# A minibinder against a bacterial RNA 2',3'-cyclic phosphodiesterase

The target is a bacterial RNA 2',3'-cyclic phosphodiesterase.

Target sequence: MGLRCFISLELSEELKRNIYVCVEKLKATRADVKWVRTENLHLTLKFLGDTTEELLKSVHERLISLSRAHNRFSLQVSGAGAFPNIKYPRVIWLGVRDSEEIIKLQHDIDESMAGLGFKRDEKQFAPHLTVGRMKSLKNMGLLIKELATLKEADFGKIEVINITLMKSELKPGGAEHFKLSEIPIGKER

Starting binder sequence: MRLTDKQVKKIARKFLKEKYGFSSKKKIKIAFYDESLNAYSVFLEDDNDVLYVFENGKVILDDEEPF

Predicted structure:
């Protein structure tokens, strides 16, 4: 029996407020969407799945070691869209601009976790912030129109200064996220 | 190939019961079949839980983000 874990980047309270304002505009379309709770907003770097407490110690040590080889950086959060695409929205997201820094960081995490026996990611990493999931086609056209107005919207930046190791627990009220540890990126303070 | 609605709901209900001990009384709603994932997105009554049910019977929670 293990903990259901993932590795992520936290968002600042200011960025969460900017996203909240945007999401409220999207909610006004009355589209049938399960919106992500503000406190659960994050950028996932790697999902680990069921992880024993013993293995978590190794995960933590690997994250400390690899993070020393990276510098701190910023990621721009801009634009909105949907998977699979804006004409057929299923997952509503805000864009995170690719950078050499985030791609390398994510790749190094995936490689290091593979060394502990975790499965490698099968899909190419595409940083994004999920804000909602469609439950039906109700008012989908209005949602699509509103998303189109946000294509070049600027929400702010993620300051990448820590990696967080998270636990997800499925409760009757939905998944709840708990921080297990916080690993500084770059030089020791 | 594609699963029936009944098959999808049965797989989801079994997963929730075995993995998380959820009551079988919750209604399960299938929202969409996602062709890019070959999976069904599935919601529980009161909309707090989302699952992806794959055609091969695999089930994951939505915070795993399979896309």
């Amino acid at each position: 029996m293990g903990l259901r874990c993932f590795i992520s980047l936290e968002l600042s309270e200011e960025l969460k407020r900017n996203i909240y304002v945007c999401v409220e505009k999207l909610k006004a379309t009355r589209a049938d969407v399960k919106w992500v709770r503000t406190e659960n907003l994050h950028l996932t770097l790697k999902f680990l799945g069921d992880t024993t407490e013993e293995l978590l110690k190794s995960v933590h040590e690997r994250l400390i070691s690899l993070s020393r080889a990276h510098n701190r950086f910023s990621l721009q959060v801009s634009g909105a869209g949907a998977f699979p695409n804006i004409k057929y929205p299923r997952v509503i997201w805000l864009g995170v601009r690719d950078s050499e820094e985030i791609i390398k960081l994510q790749h190094d995490i995936d490689e290091s976790m593979a060394g502990l026996g975790f499965k490698r990611d099968e899909k190419q990493f595409a940083p994004h912030l999920t804000v909602g999931r469609m439950k039906s086609l109700k008012n989908m056209g209005l949602l699509i129109k509103e998303l189109a107005t946000l294509k070049e919207a600027d929400f702010g930046k993620i300051e990448v200064i820590n990696i967080t190791l998270m636990k997800s627990e499925l409760k009757p009220g939905g998944a709840e996220h708990f921080k297990l540890s916080e690993i500084p990126i770059g030089k020791e303070r | 190939m594609r699963l029936t609605d009944k098959q999808v709901k049965k797989i989801a209900r079994k997963f929730l019961k075995e993995k998380y001990g959820f009551s079988s009384k919750k209604k399960i709603k299938i929202a969409f079949y996602d062709e890019s994932l070959n999976a069904y997105s599935v919601f529980l009554e009161d909309d707090n839980d989302v699952l992806y049910v794959f055609e091969n019977g695999k089930v994951i929670l939505d915070d795993e983000e399979p896309f």

All structures and binding effects described here are computed, not measured.

## The loops facing target Arg4 and Lys135

The predicted verdict on D63P with P66L is reduced binding relative to the template, meaning the best design so far, here the starting sequence. Binder Asp63, in the C-terminal loop, forms a salt bridge with target Arg4 and hydrogen bonds to target Ser168 and His177, whereas binder Pro66 only grazes target Lys123. Proline cannot reproduce the bonds of a carboxylate, which makes D63P the likelier cause, but the substitutions come together and the candidate has no reliable modelled placement. Neither is kept.

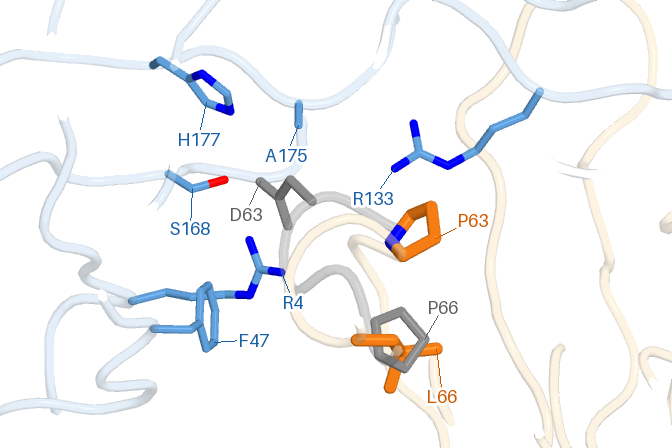
D63P and P66L, laid onto the template's pose near target Arg4, Ser168 and His177, with old side chains gray, new ones orange and target residues blue. Here and below, any dashes link polar atoms that lie close in one sampled model; the description keeps to bonds found in a majority of the models.

The predicted affinity of the D47E and D63L variant, set against the template, comes out far behind. Binder Asp47, in another loop, lies against target Lys135 and forms a salt bridge with it. Glutamate preserves that charge at a longer reach, while leucine at 63 offers only hydrocarbon to polar partners. The bound arrangement is uncertain, but the loss of Asp63 is again a plausible cause, and the template stands.

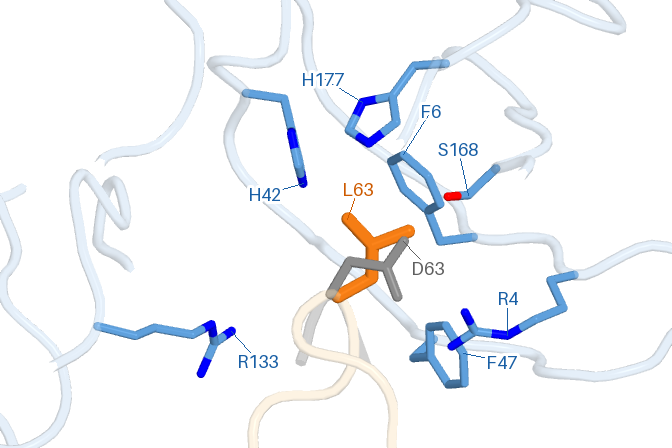
D63L among target residues including Arg4, Phe47, Ser168 and His177.

## The binder's strands and first helix

With F32V and Y52F, the binder is predicted to grip the target far worse. Binder Phe32, on the first strand, rests against target Arg90 and the stretch from Met134 to Leu137, while binder Tyr52, on the third strand, just brushes target Val91 and Arg133. Valine is probably too short to cover the surface beneath the phenyl ring, although no dependable complex emerges to confirm this. The pair is discarded.

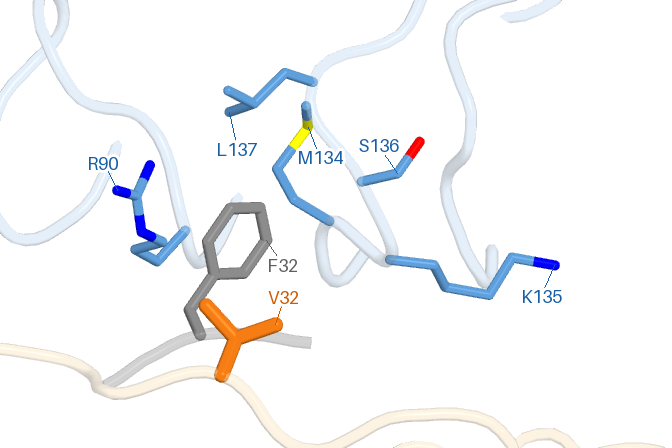
F32V, laid onto the template's pose beside target Arg90 and Met134 through Leu137.

The computed verdict on Y52F alone is reduced binding, so tyrosine stays. Only a hydroxyl is removed, yet the binder can no longer be placed with confidence, and the faint contacts of its Tyr52 do not explain why. The penalty is smaller than that of the preceding pair, which suggests that F32V adds a cost of its own.

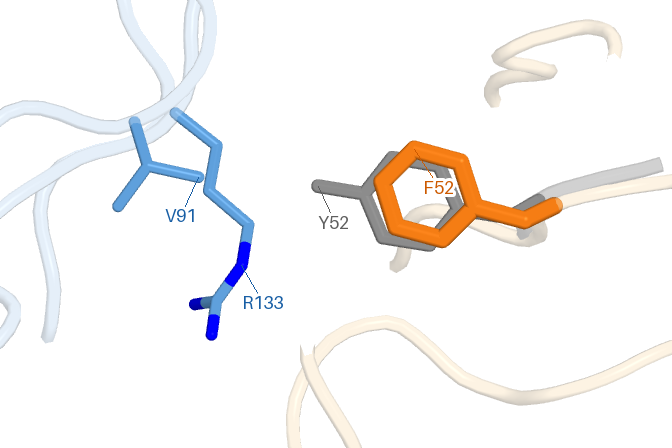
Y52F beside target Val91 and Arg133.

Set against the template, the modelled affinity of the L16V and F32Y variant comes out behind. Binder Leu16, in the first helix, scarcely reaches target Leu170, but valine is less suited to helices and could loosen the fold. Tyrosine keeps the ring at binder position 32 while adding a hydroxyl that may need room or a partner. With no trustworthy pose and neither substitution isolated, the cause remains open, and both are dropped.

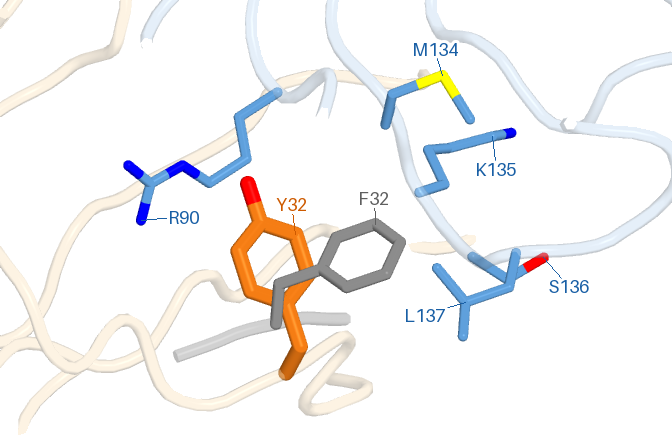
F32Y beside target Arg90 and Met134 through Leu137.

With F43E, the binder is expected to grip the target worse. Binder Phe43, on the second strand, lies against target Met134 and Lys135, sharing that patch with binder Phe32. Glutamate could in principle pair with the lysine, but the candidate yields no convincing complex. The patch seems to prefer a nonpolar face against the methionine and the lysine's carbon chain, and phenylalanine is retained.

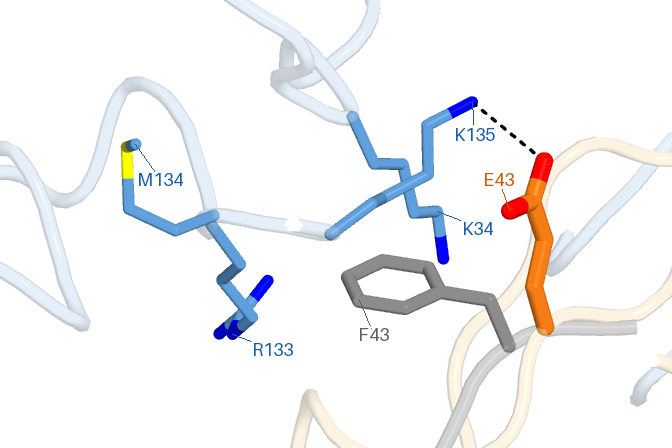
F43E with target Lys34, Arg133, Met134 and Lys135.

The predicted verdict on L16E is greatly reduced binding, and the substitution is rejected. The marginal contact of binder Leu16 with target Leu170 cannot account for so large a loss, or for the absence of a settled pose. The leucine may instead support the binder's own fold, a role that a charged glutamate, and perhaps the smaller valine, would fill poorly.

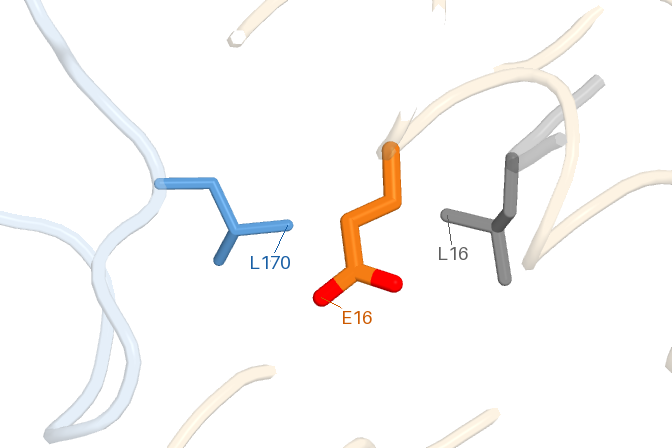
L16E near target Leu170.

The computed affinity of the F32D variant comes out far behind that of the template, which is unchanged. Aspartate gives up the ring's broad contact with target Arg90 and Met134 through Leu137, and no reliable arrangement replaces it. As at binder position 43, nearby positive charges are not enough to favor an acid, probably because arginine and lysine serve here as packing surfaces.

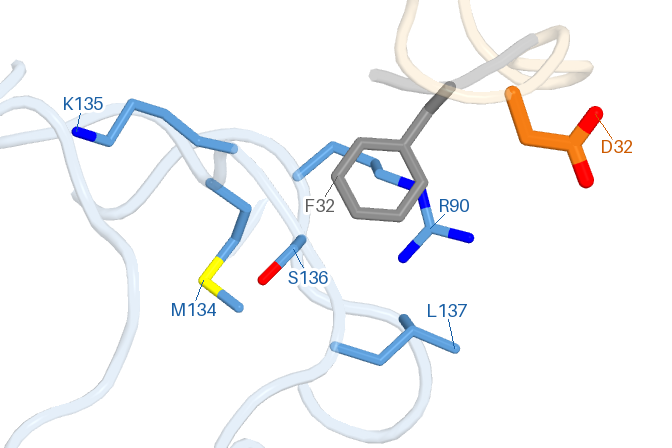
F32D, laid onto the template's pose near target Arg90 and Met134 through Leu137.

## Around target Leu170 and Pro172

With L61H, the binder is predicted to grip the target better. Binder Leu61, on the fourth strand, contacts target Arg4 and Leu170. Histidine keeps the Leu170 contact but not the one with Arg4 in this model, and elsewhere binder Glu65 gains a hydrogen bond to target Thr44. A ring that can both pack and hydrogen bond plausibly suits a site between a leucine and an arginine, though the local contacts alone do not explain the gain. This candidate becomes the template.

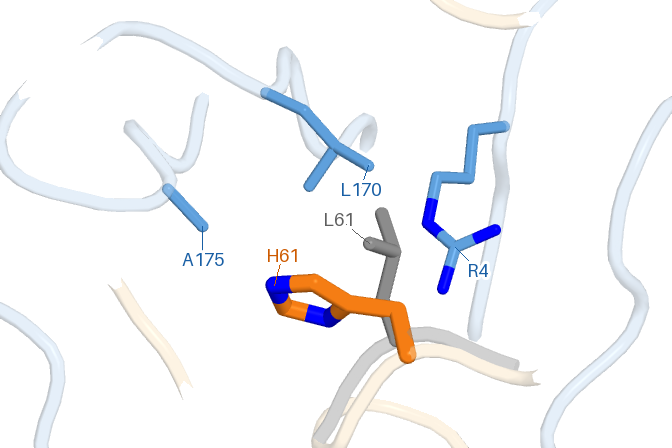
L61H with target Arg4, Leu170 and Ala175.

The modelled verdict on K19E is reduced binding. Binder Lys19, in the first helix, forms a salt bridge with target Asp50, whereas glutamate loses that pairing and merely skims target Leu170. Reversing the charge plausibly removes an attraction that matters in this template, and lysine stays.

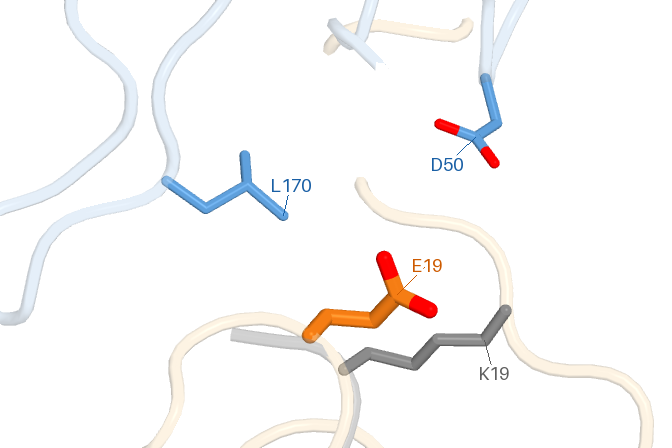
K19E with target Asp50 and Leu170.

The predicted affinity of the F22M variant, set against the template, comes out even. Binder Phe22 sits in a loop against target Pro172, and methionine makes the same contact. A flexible nonpolar chain apparently serves as well as a ring here, but without a gain it is not carried forward.

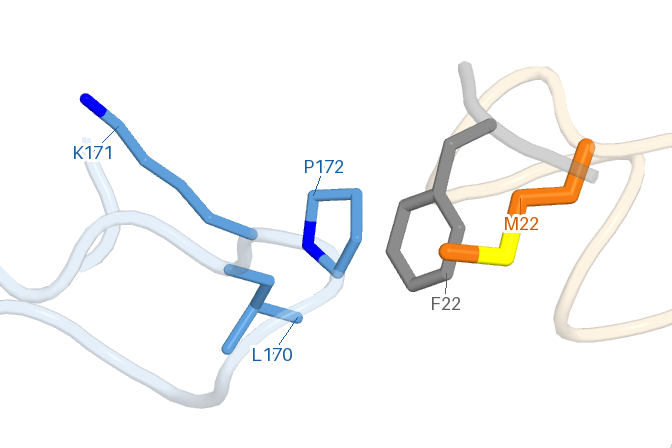
F22M beside target Leu170, Lys171 and Pro172.

## The loops around target Lys34 and Arg133

With D47Q and D62E, the binder is expected to grip the target better. In the current template, binder Asp47 makes a backbone hydrogen bond to target Lys34, while its replacement only brushes target Gly173 and Gly174. Binder Glu62 preserves the aspartate's packing, backbone hydrogen bond and salt bridge with target Arg133, and adds a salt bridge to target Lys34. Elsewhere, binder Phe43 gains contact with target Met134 and binder His61 hydrogen bonds to target Arg4, while binder Glu65 loses its bond to target Thr44.

The longer acid may help by reaching both basic side chains, but neither substitution is tested alone, so the credit belongs to the pair. Both enter the template.

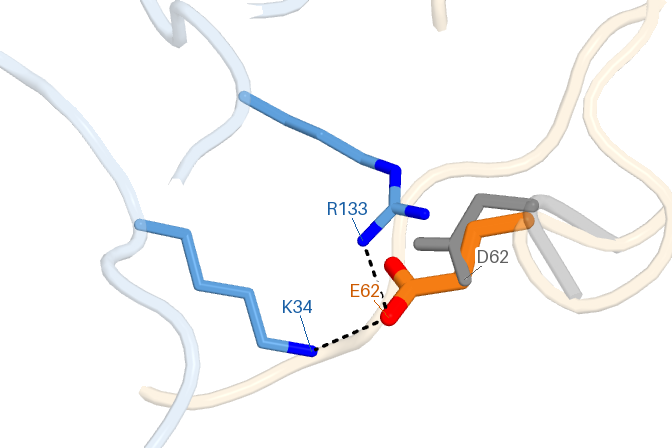
D62E with target Lys34 and Arg133.

The computed verdict on E65K is reduced binding. Binder Glu65, in the C-terminal loop, lightly touches target Phe83, Val91, His128, Thr130 and Arg133, whereas lysine settles against target Thr44. New contacts appear, including a hydrogen bond from binder Tyr52 to target Arg133, but binder Phe67 loses its packing with target Pro84 and Arg90. A positive charge may be unwelcome near the target's Arg133 and so displace the binder's tail. Glutamate is retained.

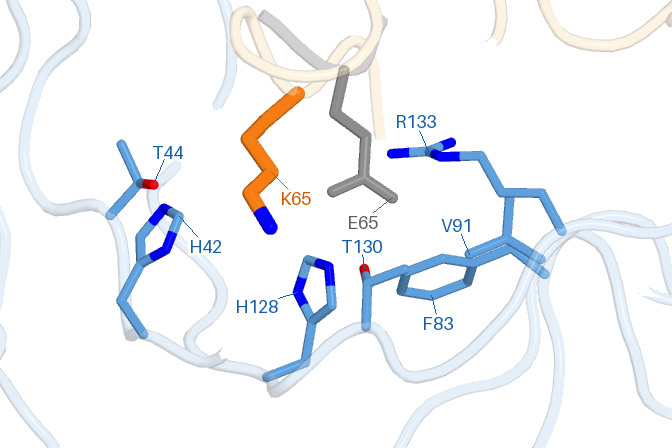
E65K among target residues including Thr44, His128, Thr130 and Arg133.

The modelled affinity of the D49F and H61L variant comes out far behind the template's. Binder Asp49, in a loop, forms a salt bridge with target Lys34, touches target Gly174 and hydrogen bonds to the backbone of target Ala175. Phenylalanine exchanges these for packing with target Leu170 and Pro172. Leucine at binder position 61 contacts target Arg4 and Leu170 but lacks the histidine's hydrogen bond to the arginine. Among other shifts, binder Glu62 loses its salt bridge with target Arg133.

Nonpolar contact seems a poor exchange for this polar network. The result agrees with the earlier preference for His61, but the share due to D49F is unknown, and neither substitution is kept.

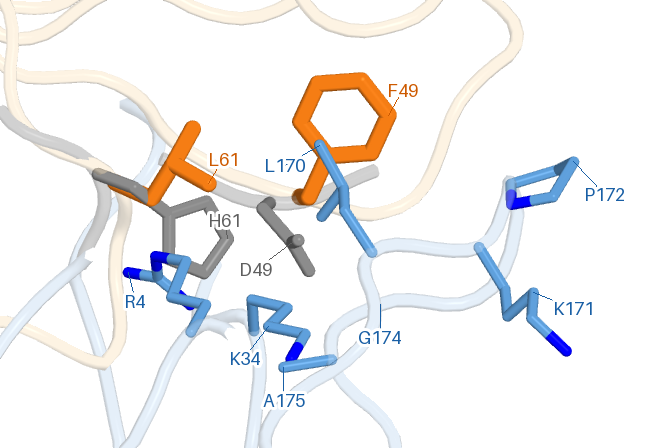
D49F and H61L with target residues including Arg4, Lys34, Leu170, Pro172 and Ala175.

## Contacts at target Arg90, Asp50, Pro172 and Arg133

With D34I, the binder is predicted to grip the target better. Binder Asp34, on the first strand, hardly engages target Pro84 and Arg90, whereas isoleucine packs against that arginine, which in turn loses contact with binder Phe67. Isoleucine is well suited to strands, and its gain over an acid suggests again that target Arg90 is useful as a packing surface. The candidate becomes the template.

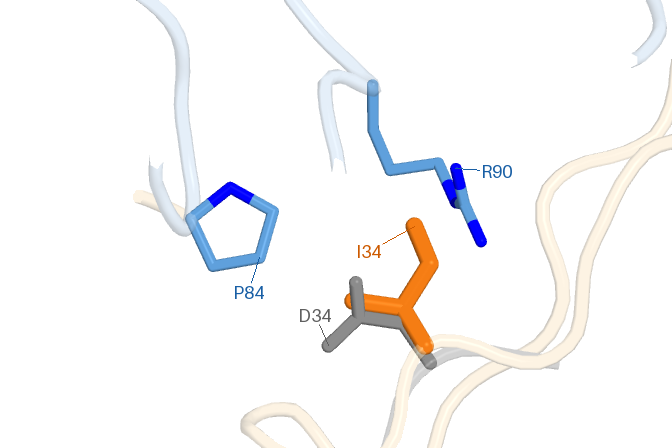
D34I beside target Pro84 and Arg90.

The predicted verdict on K19E, now applied to this template, is essentially unchanged binding. As before, the salt bridge to target Asp50 gives way to a glancing contact with target Leu170, and this time binder Glu65 trades a hydrogen bond to target Thr130 for one to target Thr44. The bridge's value evidently depends on context, perhaps because the intervening substitutions leave the interface less reliant on it. Lysine remains.

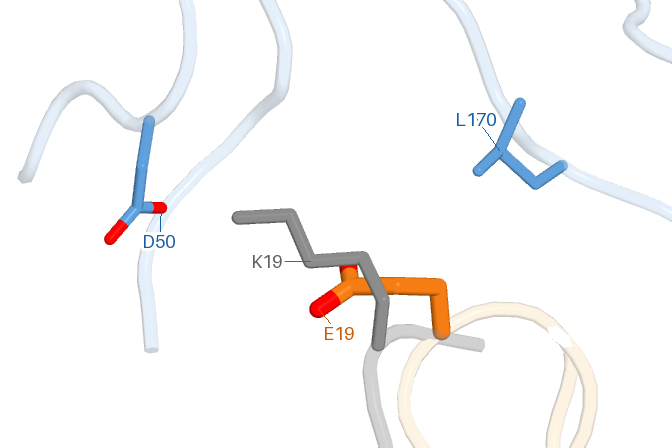
K19E near target Asp50 and Leu170.

Set against the template, the computed affinity of the Q47D and Y52L variant comes out far behind. Binder Gln47 now rests on target Pro172, and binder Tyr52 still only grazes target Val91 and Arg133. The candidate has no credible pose for comparison. Earlier templates accommodate Asp47, and even Y52F is costly, so suspicion falls on losing the tyrosine, although the effects are not separated. Both substitutions are rejected.

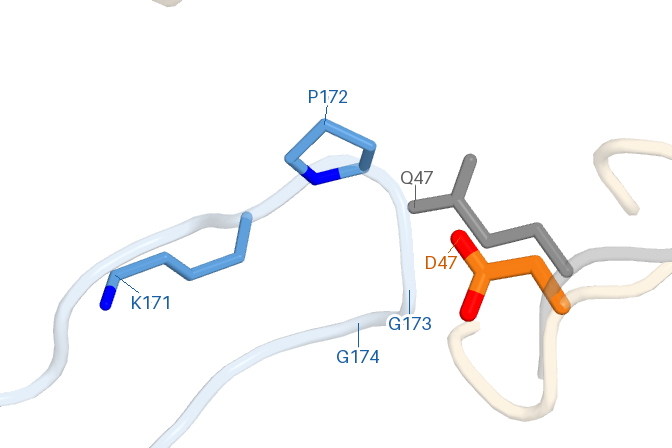
Q47D, laid onto the template's pose beside target Lys171 through Gly174.

With V50S, the binder is expected to grip the target about the same. Binder Val50, in a loop, leans on target Arg133, which the smaller serine scarcely reaches. Meanwhile binder Tyr20 gains packing and a hydrogen bond with target Arg4, and binder Phe22 picks up contact with target Leu170 as binder His61 loses it. These shifts may offset one another, and valine stays.

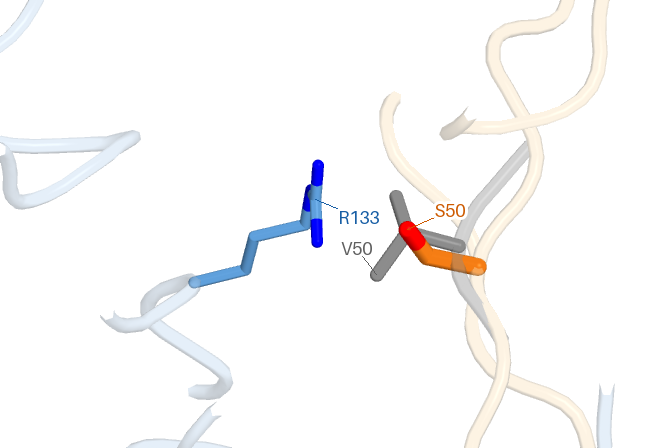
V50S beside target Arg133.

## The interface as a whole

The best design carries D34I, D47Q, L61H and D62E. It is predicted to bind far better than the starting design, with a confidently modelled interface.

Final binder sequence: MRLTDKQVKKIARKFLKEKYGFSSKKKIKIAFYIESLNAYSVFLEDQNDVLYVFENGKVIHEDEEPF

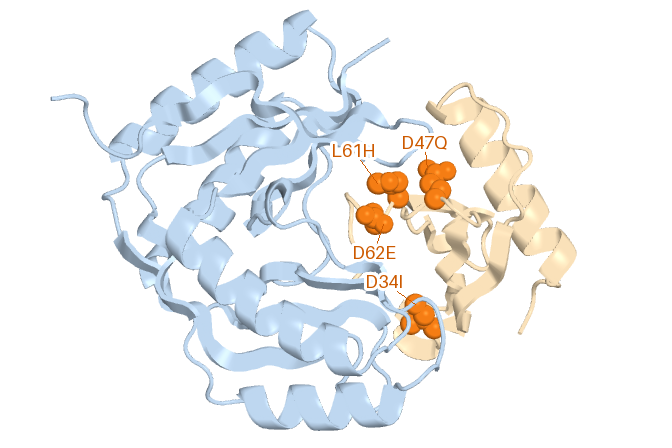
The whole final complex, with the target pale blue, the binder pale orange and side chains that differ from the start as orange spheres.

The predictions favor nonpolar packing against target Arg90 and Met134 through Leu137, supplied by phenyl rings at binder positions 32 and 43 and isoleucine at 34. Acids fare worse at each of these positions, despite the neighboring positive charges.

Elsewhere they favor specific polar partners. Binder His61 hydrogen bonds to target Arg4 while touching target Leu170, and binder Glu65, preferred over lysine, bonds to target His128 and Thr130. Evidence from paired substitutions also supports binder Asp63 against target Arg4, Ser168 and His177, binder Asp49 against the backbone of target Ala175, and binder Glu62 with Gln47. In the final model, that glutamate retains its salt bridge to target Arg133 but not the one to target Lys34.

The predictions also favor keeping binder Leu16 and Tyr52, slight as their target contacts are. Binder position 22 tolerates methionine and position 50 serine, while lysine at 19 matters in one template and little in another. The changes to avoid are acids in place of the nonpolar residues at 16, 32 and 43, a positive charge at 65, replacement of the tyrosine at 52 and, less certainly, nonpolar residues in place of the aspartates at 49 and 63.